# Charge and shape in a minibinder for a rhodanese domain

The target, a rhodanese domain-containing protein from Poales, presents a mixed chemical problem. Acidic and basic side chains lie close together beside a stretch of valine, threonine, proline and glycine. A binder must fit both kinds of surface while compensating polar groups for the water they lose.

The target sequence, possibly one domain of a longer protein: MASTATSSSDKEQALPTIDADQAHALLSSGHGYVDVRMQEDFDKGHSPGARNVPYYLSVTPQGKEKNPRFVEEVAALFGKDDVFIVGCNTGNRSRFATADLLNAGFKNARNLQGGYRSFLQSANQQPAQEP

The starting minibinder, 94 residues long: SKYKEIIERMGLSEEAEELAKLIEKINKTKSKPERTEIIDDFSDNNPTENPTVHKVYYLIYLFAKKKINYEELVKELEKLLKEVKKEMKRLGLQ

Modelled complex:
Amino acid sequence: MASTATSSSDKEQALPTIDADQAHALLSSGHGYVDVRMQEDFDKGHSPGARNVPYYLSVTPQGKEKNPRFVEEVAALFGKDDVFIVGCNTGNRSRFATADLLNAGFKNARNLQGGYRSFLQSANQQPAQEP
Amino acid sequence: SKYKEIIERMGLSEEAEELAKLIEKINKTKSKPERTEIIDDFSDNNPTENPTVHKVYYLIYLFAKKKINYEELVKELEKLLKEVKKEMKRLGLQ
Repeated sequence: MASTATSSSDKEQALPTIDADQAHALLSSGHGYVDVRMQEDFDKGHSPGARNVPYYLSVTPQGKEKNPRFVEEVAALFGKDDVFIVGCNTGNRSRFATADLLNAGFKNARNLQGGYRSFLQSANQQPAQEP
Repeated sequence: SKYKEIIERMGLSEEAEELAKLIEKINKTKSKPERTEIIDDFSDNNPTENPTVHKVYYLIYLFAKKKINYEELVKELEKLLKEVKKEMKRLGLQ
């Protein structure tokens, strides 16, 4: 009953973060979901209605290749005032993606804590199976 | 650990302990997406200009994706060390 340690987050400028239940509510209300995972993970399963805009294009011996059009590609899908979810597999990469979007003026982007995994675990019923 | 020593010999003494802990964390994680996120998160939080560190990150990434196993990771690190020592000698660095 002691609150768990909240130890690391205060310096990370209060990113607008939601949990899986809040994500389901936003999707039910018609808000969007930007999935920033690489396409191969997105193709194996994703939240209903999600749009894939990968944050990294590849991992190479010279480093991770960031998508140079990430913000532009999100801007093609959503306006600066739109509320939308930003998600990855476990929530860590989408934190950086959300920060980039906030810096670009997408003030209502919401980072999904726990990522697509937590989204799946909170759903009572899986969406219709899509291979 | 053997890979810790190999990384130290690349001139990465400050990085070796954390990289060794990273490899151990990945080794005991079963899920490929979670293993991959561990190295991706680490490399995102530890940017570098050092080409050798990028190559070490890449080898750990391959290990996380189970493209290479533990023994292969050690072998690839030894191969990288040989390349690093050759490059240091070419540049007159010791």

Every structure and effect described here comes from computational prediction, and none has been measured.

Two binder helices form the starting interface. Helix 3 carries a row of acidic residues toward the target's Arg117, Arg93 and Lys64. Helix 4 lies along the target stretch from Val59 to Gly63 and also reaches target Glu40. Each round alters the working design, meaning the best so far, and is compared with it.

## The two contact helices

Round 1. With Tyr58Ile introduced, the predicted affinity for the target falls sharply. Binder Tyr58, on helix 4, rests against target Val59, Thr60 and Pro61, whereas the variant cannot be placed reliably on the target. Isoleucine is hydrophobic too, but its short, branched shape probably cannot cover the surface that a flat ring does.

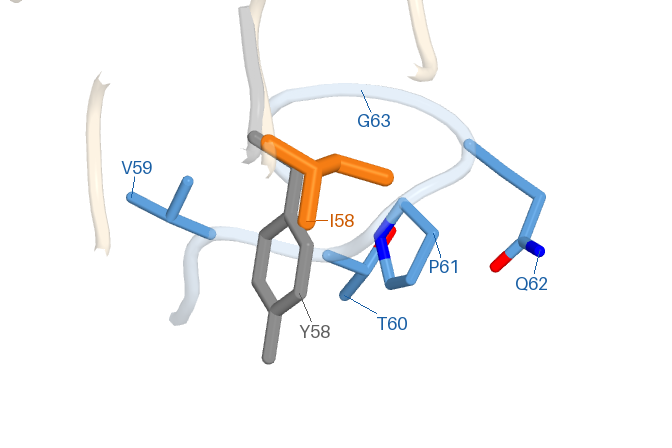
Tyr58Ile is overlaid on the earlier pose beside target Val59 to Gly63, with the old side chain gray, the new one orange and target residues blue. Only one of the repeated predictions is pictured each time, with dashes for its possible hydrogen bonds; some don't hold up in repeat predictions, and the text doesn't count them.

Round 2. With Asp41His + His54Tyr in place, the binder is modelled to bind far worse. Beforehand, binder Asp41 on helix 3 touches target Asn92, and His54 on helix 4 fits against target Gln62 and Gly63. Afterward, no dependable binding arrangement emerges. Both swaps add bulk at contact positions, and their effects cannot be separated here.

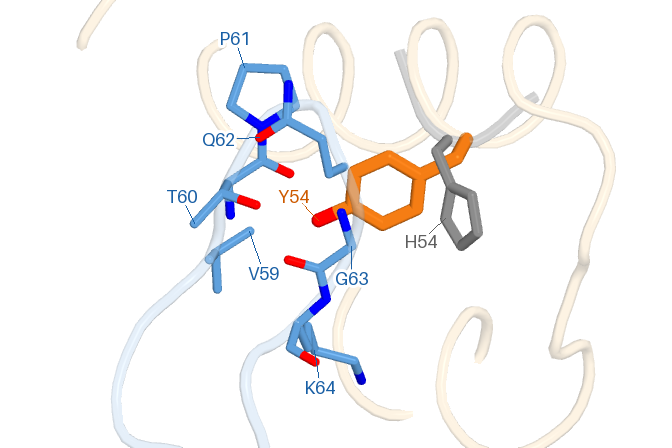
His54Tyr is overlaid on the earlier pose beside target Val59 to Lys64.

Round 3. Phe42Tyr + Lys55Pro is expected to lower affinity greatly. Binder Phe42 has no persistent contact with the target, and Lys55 only grazes target Pro61, so direct contacts hardly explain why the variant's placement becomes uncertain. Proline may disrupt helix 4, since it lacks a backbone amide hydrogen, although the added hydroxyl at position 42 could also matter.

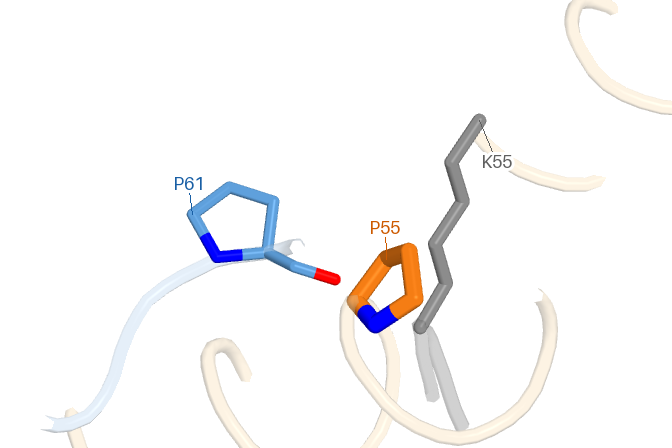
Lys55Pro is shown with target Pro61.

Round 4. In the prediction, Asp41Phe + Asn45Tyr leaves the binder holding the target much less tightly. Binder Asp41 lies against target Asn92, while Asn45, one turn along helix 3, has no regular partner. The variant has no well-defined position on the target. Two aromatic rings may be too much for this largely polar patch, but neither can be blamed individually.

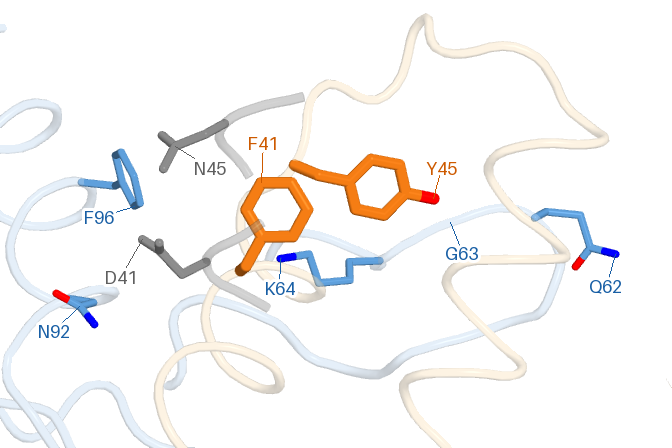
Asp41Phe + Asn45Tyr is overlaid on the earlier pose near target Lys64, Asn92 and Phe96.

## Helix 3 opposite target Lys64 and Phe96

Round 5. Asp44His severely weakens the computed affinity. Binder Asp44 forms a hydrogen bond with target Tyr56, makes a salt bridge with Lys64 and touches Phe96. Histidine is larger and mostly neutral, so it is presumably a poor partner for the lysine. The new complex is too uncertain for its contacts to be read.

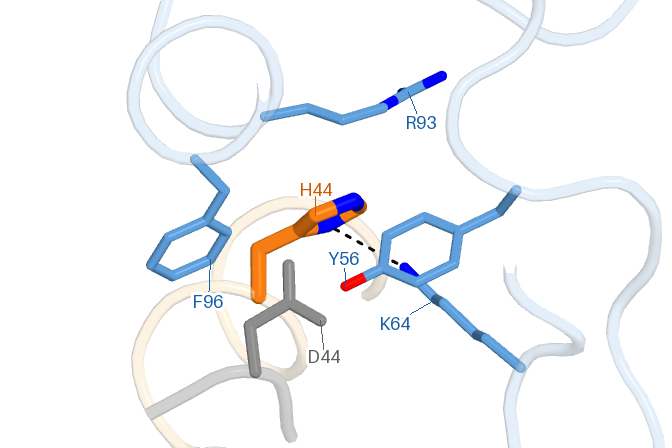
Asp44His is shown among target Tyr56, Lys64, Arg93 and Phe96.

Round 6. With Asp44Phe introduced, predicted affinity falls, though less steeply than with histidine. Phenylalanine keeps the contact with target Phe96 but gives up the hydrogen bond and the salt bridge. Binder Asp40 meanwhile exchanges its backbone hydrogen bond to target Lys64 for a salt bridge. Contact between the aromatic rings may repay part of the loss, but the starting sequence remains the working design.

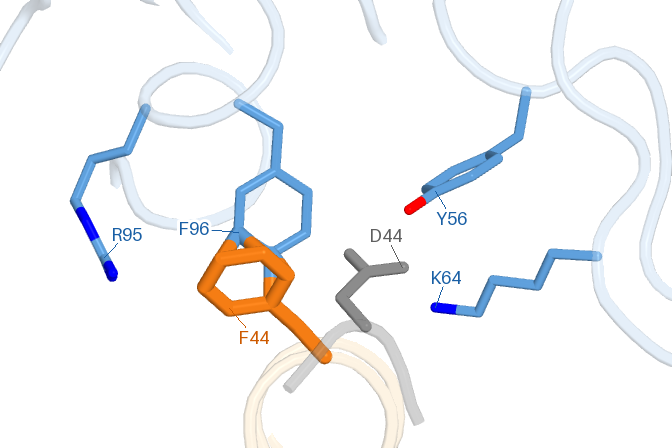
Asp44Phe is shown among target Tyr56, Lys64, Arg95 and Phe96.

## Around target Arg117

Round 7. With Ser31Asp in place, the binder is predicted to bind better. Binder Ser31, in the loop before helix 3, makes no lasting contact, and aspartate only brushes target Arg117. So slight a contact is an incomplete explanation, though a carboxylate can attract arginine without a formal salt bridge. Asp31 enters the working design.

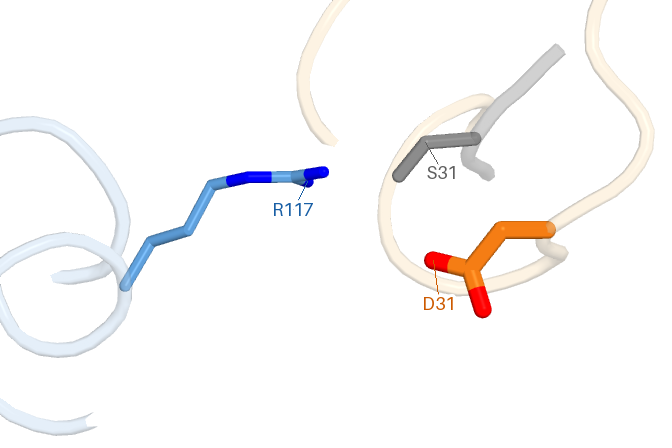
Ser31Asp is shown with target Arg117.

Round 8. Glu37Trp is expected to raise affinity. In the working design, binder Glu37 on helix 3 touches target Asn89 and Thr90 and forms a salt bridge with Arg117. Tryptophan hydrogen-bonds to Asn89 and lies against both Asn89 and Arg117, while binder Asp40 loses its backbone hydrogen bond to target Lys64. Aromatic rings often pair well with arginine, and the broad indole surface plausibly outweighs the lost charge pair. Trp37 is carried forward.

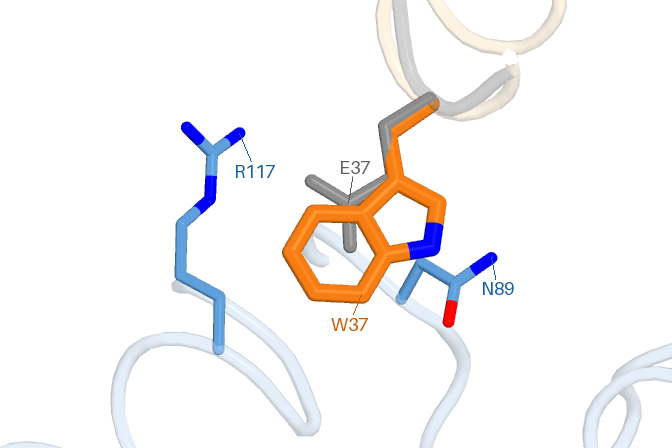
Glu37Trp is shown with target Asn89 and Arg117, the old binder overlaid on the new pose.

## Helix 4 and its surroundings

Round 9. According to the prediction, Pro47Glu + His54Asp leaves the binder much more weakly bound. Binder Pro47 sits in a loop without a consistent target contact, while His54 meets target Gln62 and Gly63. The variant finds no trustworthy placement. A loosened loop or a carboxylate poorly suited to the histidine's site could each be responsible.

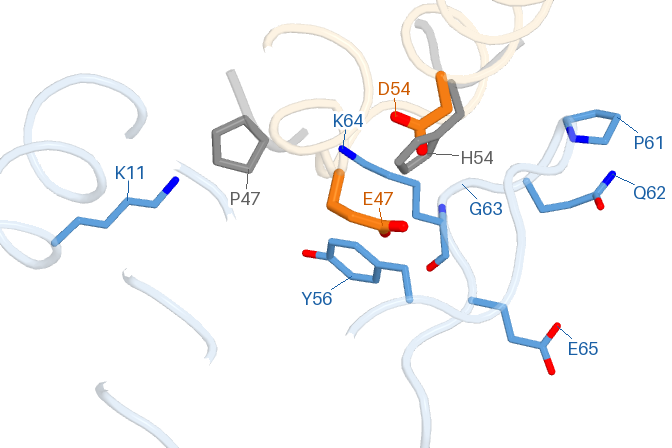
Pro47Glu + His54Asp is overlaid on the earlier pose near target Lys11, Tyr56 and Pro61 to Glu65.

Round 10. Ser43Thr + Lys65Tyr greatly weakens the modelled affinity. Threonine preserves the hydrogen bond from binder position 43 to target Lys64. On helix 4, binder Lys65 forms a salt bridge with target Glu40, despite the like charge of target Lys44 nearby. Tyrosine instead leans on Glu40 and hydrogen-bonds to target Asp41. Elsewhere, binder Asp40 gains a hydrogen bond to target Asn89, and binder Lys55 loses its contact with target Pro61. The missing salt bridge is a plausible cause, though neither swap is tested alone.

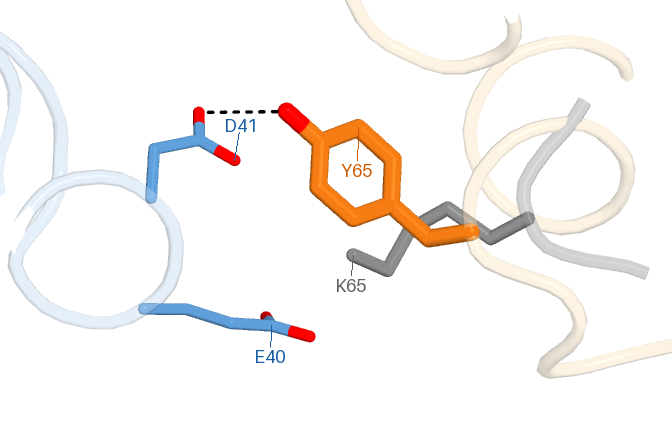
Lys65Tyr is shown with target Glu40 and Asp41.

Round 11. With Ser43Thr + His54Asn introduced, predicted affinity holds about steady. Binder Thr43 again bonds to target Lys64, and binder Asp40 again gains its bond to target Asn89. Asparagine retains the histidine's contact with target Gln62 but not with Gly63. A compact, neutral, polar residue thus seems acceptable at position 54, at least in this pairing, and suspicion for round 10 leans toward Lys65Tyr. Neither swap is kept.

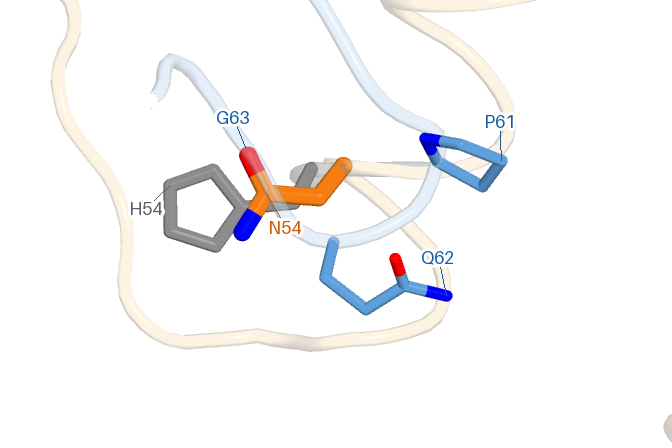
His54Asn is shown with target Pro61, Gln62 and Gly63.

Round 12. With His54Tyr alone in place, the binder is computed to bind far worse. Tyrosine touches target Gly63 but loses Gln62, and binder Trp37 picks up a contact with target Leu120. The larger ring may fit poorly against this loop and shift the binder. This swap could also account for the loss in round 2, although the background there differs.

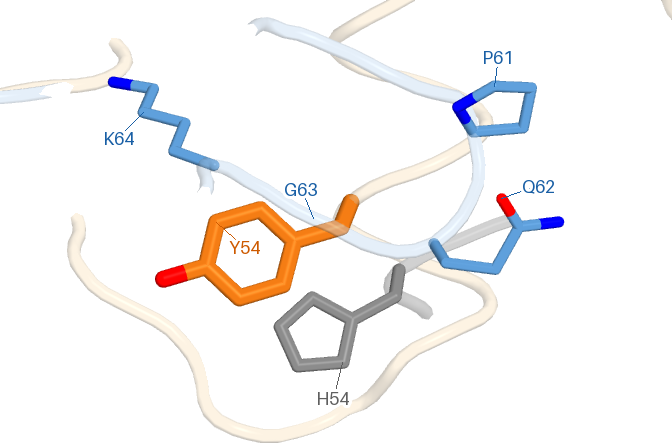
His54Tyr is shown beside target Pro61 to Lys64.

Round 13. Tyr58Thr is expected to lower affinity sharply. The ring that spans target Val59, Thr60 and Pro61 is removed, and the binder's position becomes unresolved. Polar threonine and nonpolar isoleucine both fare badly here, which suggests that the reach and shape of tyrosine matter more than polarity alone.

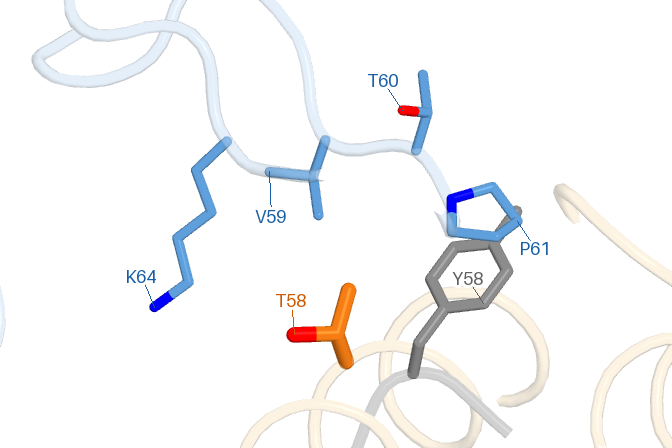
Tyr58Thr is shown with target Val59, Thr60, Pro61 and Lys64.

## Across both helices

Round 14. As modelled, Asp41Leu + Tyr58Arg leaves the binder gripping the target far less tightly. In the current working design, binder Asp41 touches and hydrogen-bonds to target Thr90 and forms a salt bridge with Arg117. Leucine can make neither polar interaction, while arginine puts a flexible, charged chain where tyrosine covers target Val59 to Pro61. No reliable complex is predicted, and either change might be the reason.

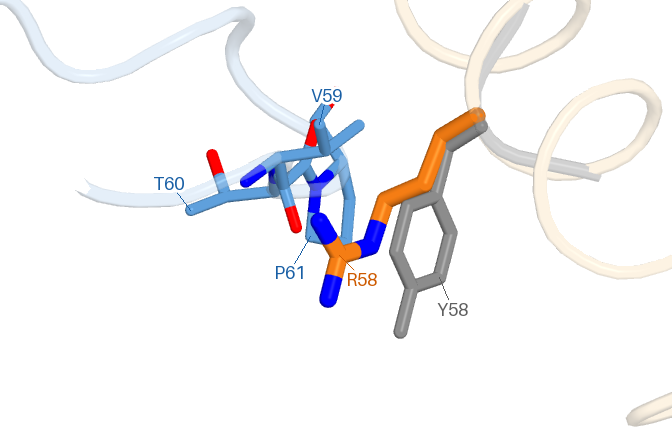
Tyr58Arg is overlaid on the earlier pose beside target Val59, Thr60 and Pro61.

Round 15. Asp41Ser + Lys55Ile strongly reduces the predicted affinity. The original binder residues meet target Thr90 and Arg117 from position 41, and target Pro61 from position 55. The variant's contacts cannot be assigned with confidence. Serine lacks the charge for a salt bridge, and branched isoleucine may fit the proline less well than lysine's long chain, but their shares in the loss are unknown.

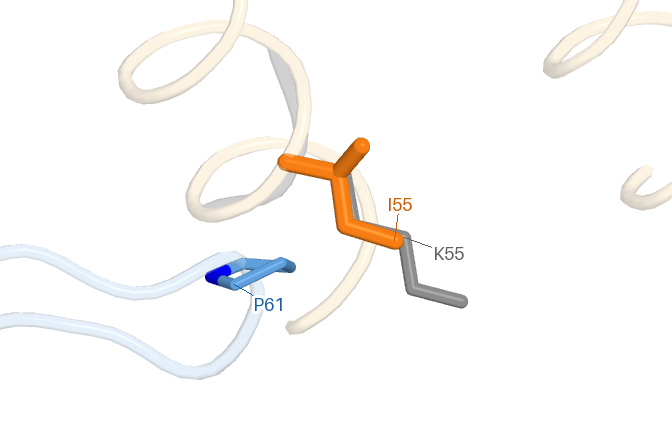
Lys55Ile is overlaid on the earlier pose beside target Pro61.

## The amino-terminal turns of helix 3

Round 16. With Lys32Glu + Trp37Met introduced, predicted affinity rises. Binder Lys32 has no stable partner, whereas glutamate forms a salt bridge with target Lys44, at the price of approaching the negative charge of target Asp41. Methionine gives up tryptophan's hydrogen bond to target Asn89, but still rests against Asn89 and Arg117 and adds Thr90. The gain may come from the new charge pair, the more adaptable side chain or both. Both swaps are kept.

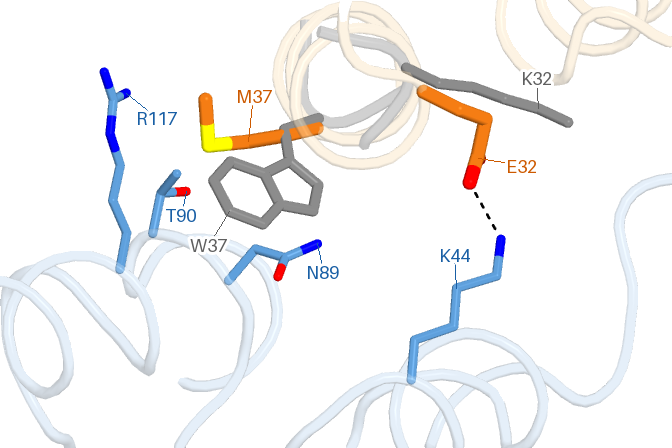
Lys32Glu + Trp37Met is shown with target Lys44, Asn89, Thr90 and Arg117.

## The interface as a whole

The best design of the series differs from the start by Ser31Asp + Lys32Glu + Glu37Met. It is predicted to bind far better than the starting design, and its interface is modelled with confidence.

Its sequence: SKYKEIIERMGLSEEAEELAKLIEKINKTKDEPERTMIIDDFSDNNPTENPTVHKVYYLIYLFAKKKINYEELVKELEKLLKEVKKEMKRLGLQ

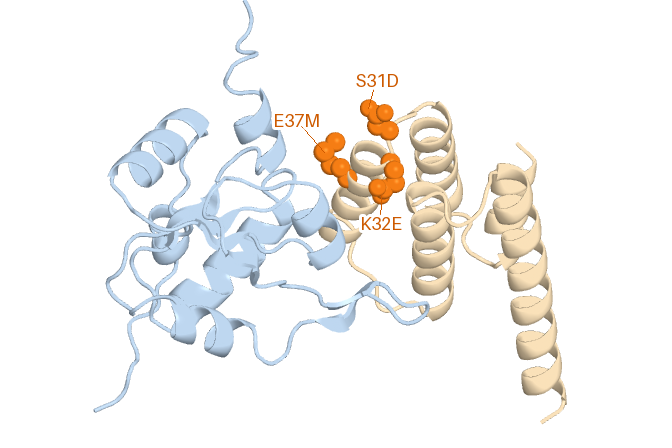
The whole final complex shows the target in pale blue and the binder in pale orange, with side chains that differ from the start as orange spheres.

On helix 4, the predictions favor close shape matching. Binder Tyr58 covers target Val59 to Pro61, flanked by binder Lys55 and Tyr61. Position 54 suits histidine against target Gln62 and Gly63, with asparagine apparently tolerated. Binder Lys65 supplies a positive charge for target Glu40 and Asp41.

On helix 3 and the loop before it, they favor acidic residues around one uncharged packing position. In the best design, binder Asp31 is retained, Glu32 pairs with target Lys44, Asp40 with target Arg93, and Asp44 with target Lys64 and Arg93. Binder Asp41 hydrogen-bonds to target Thr90 and Asn92, and Ser43 to target Lys64. Position 37 does well with a large, mostly nonpolar side chain against target Asn89 and Arg117, either tryptophan or, alongside Glu32, methionine.

The clearest things to avoid in the binder are short, branched residues at 58, tyrosine at 54 and a ring in place of the carboxylate at 44. The predictions also discourage replacing binder Asp41, Lys55 or Lys65, though that advice rests only on paired swaps.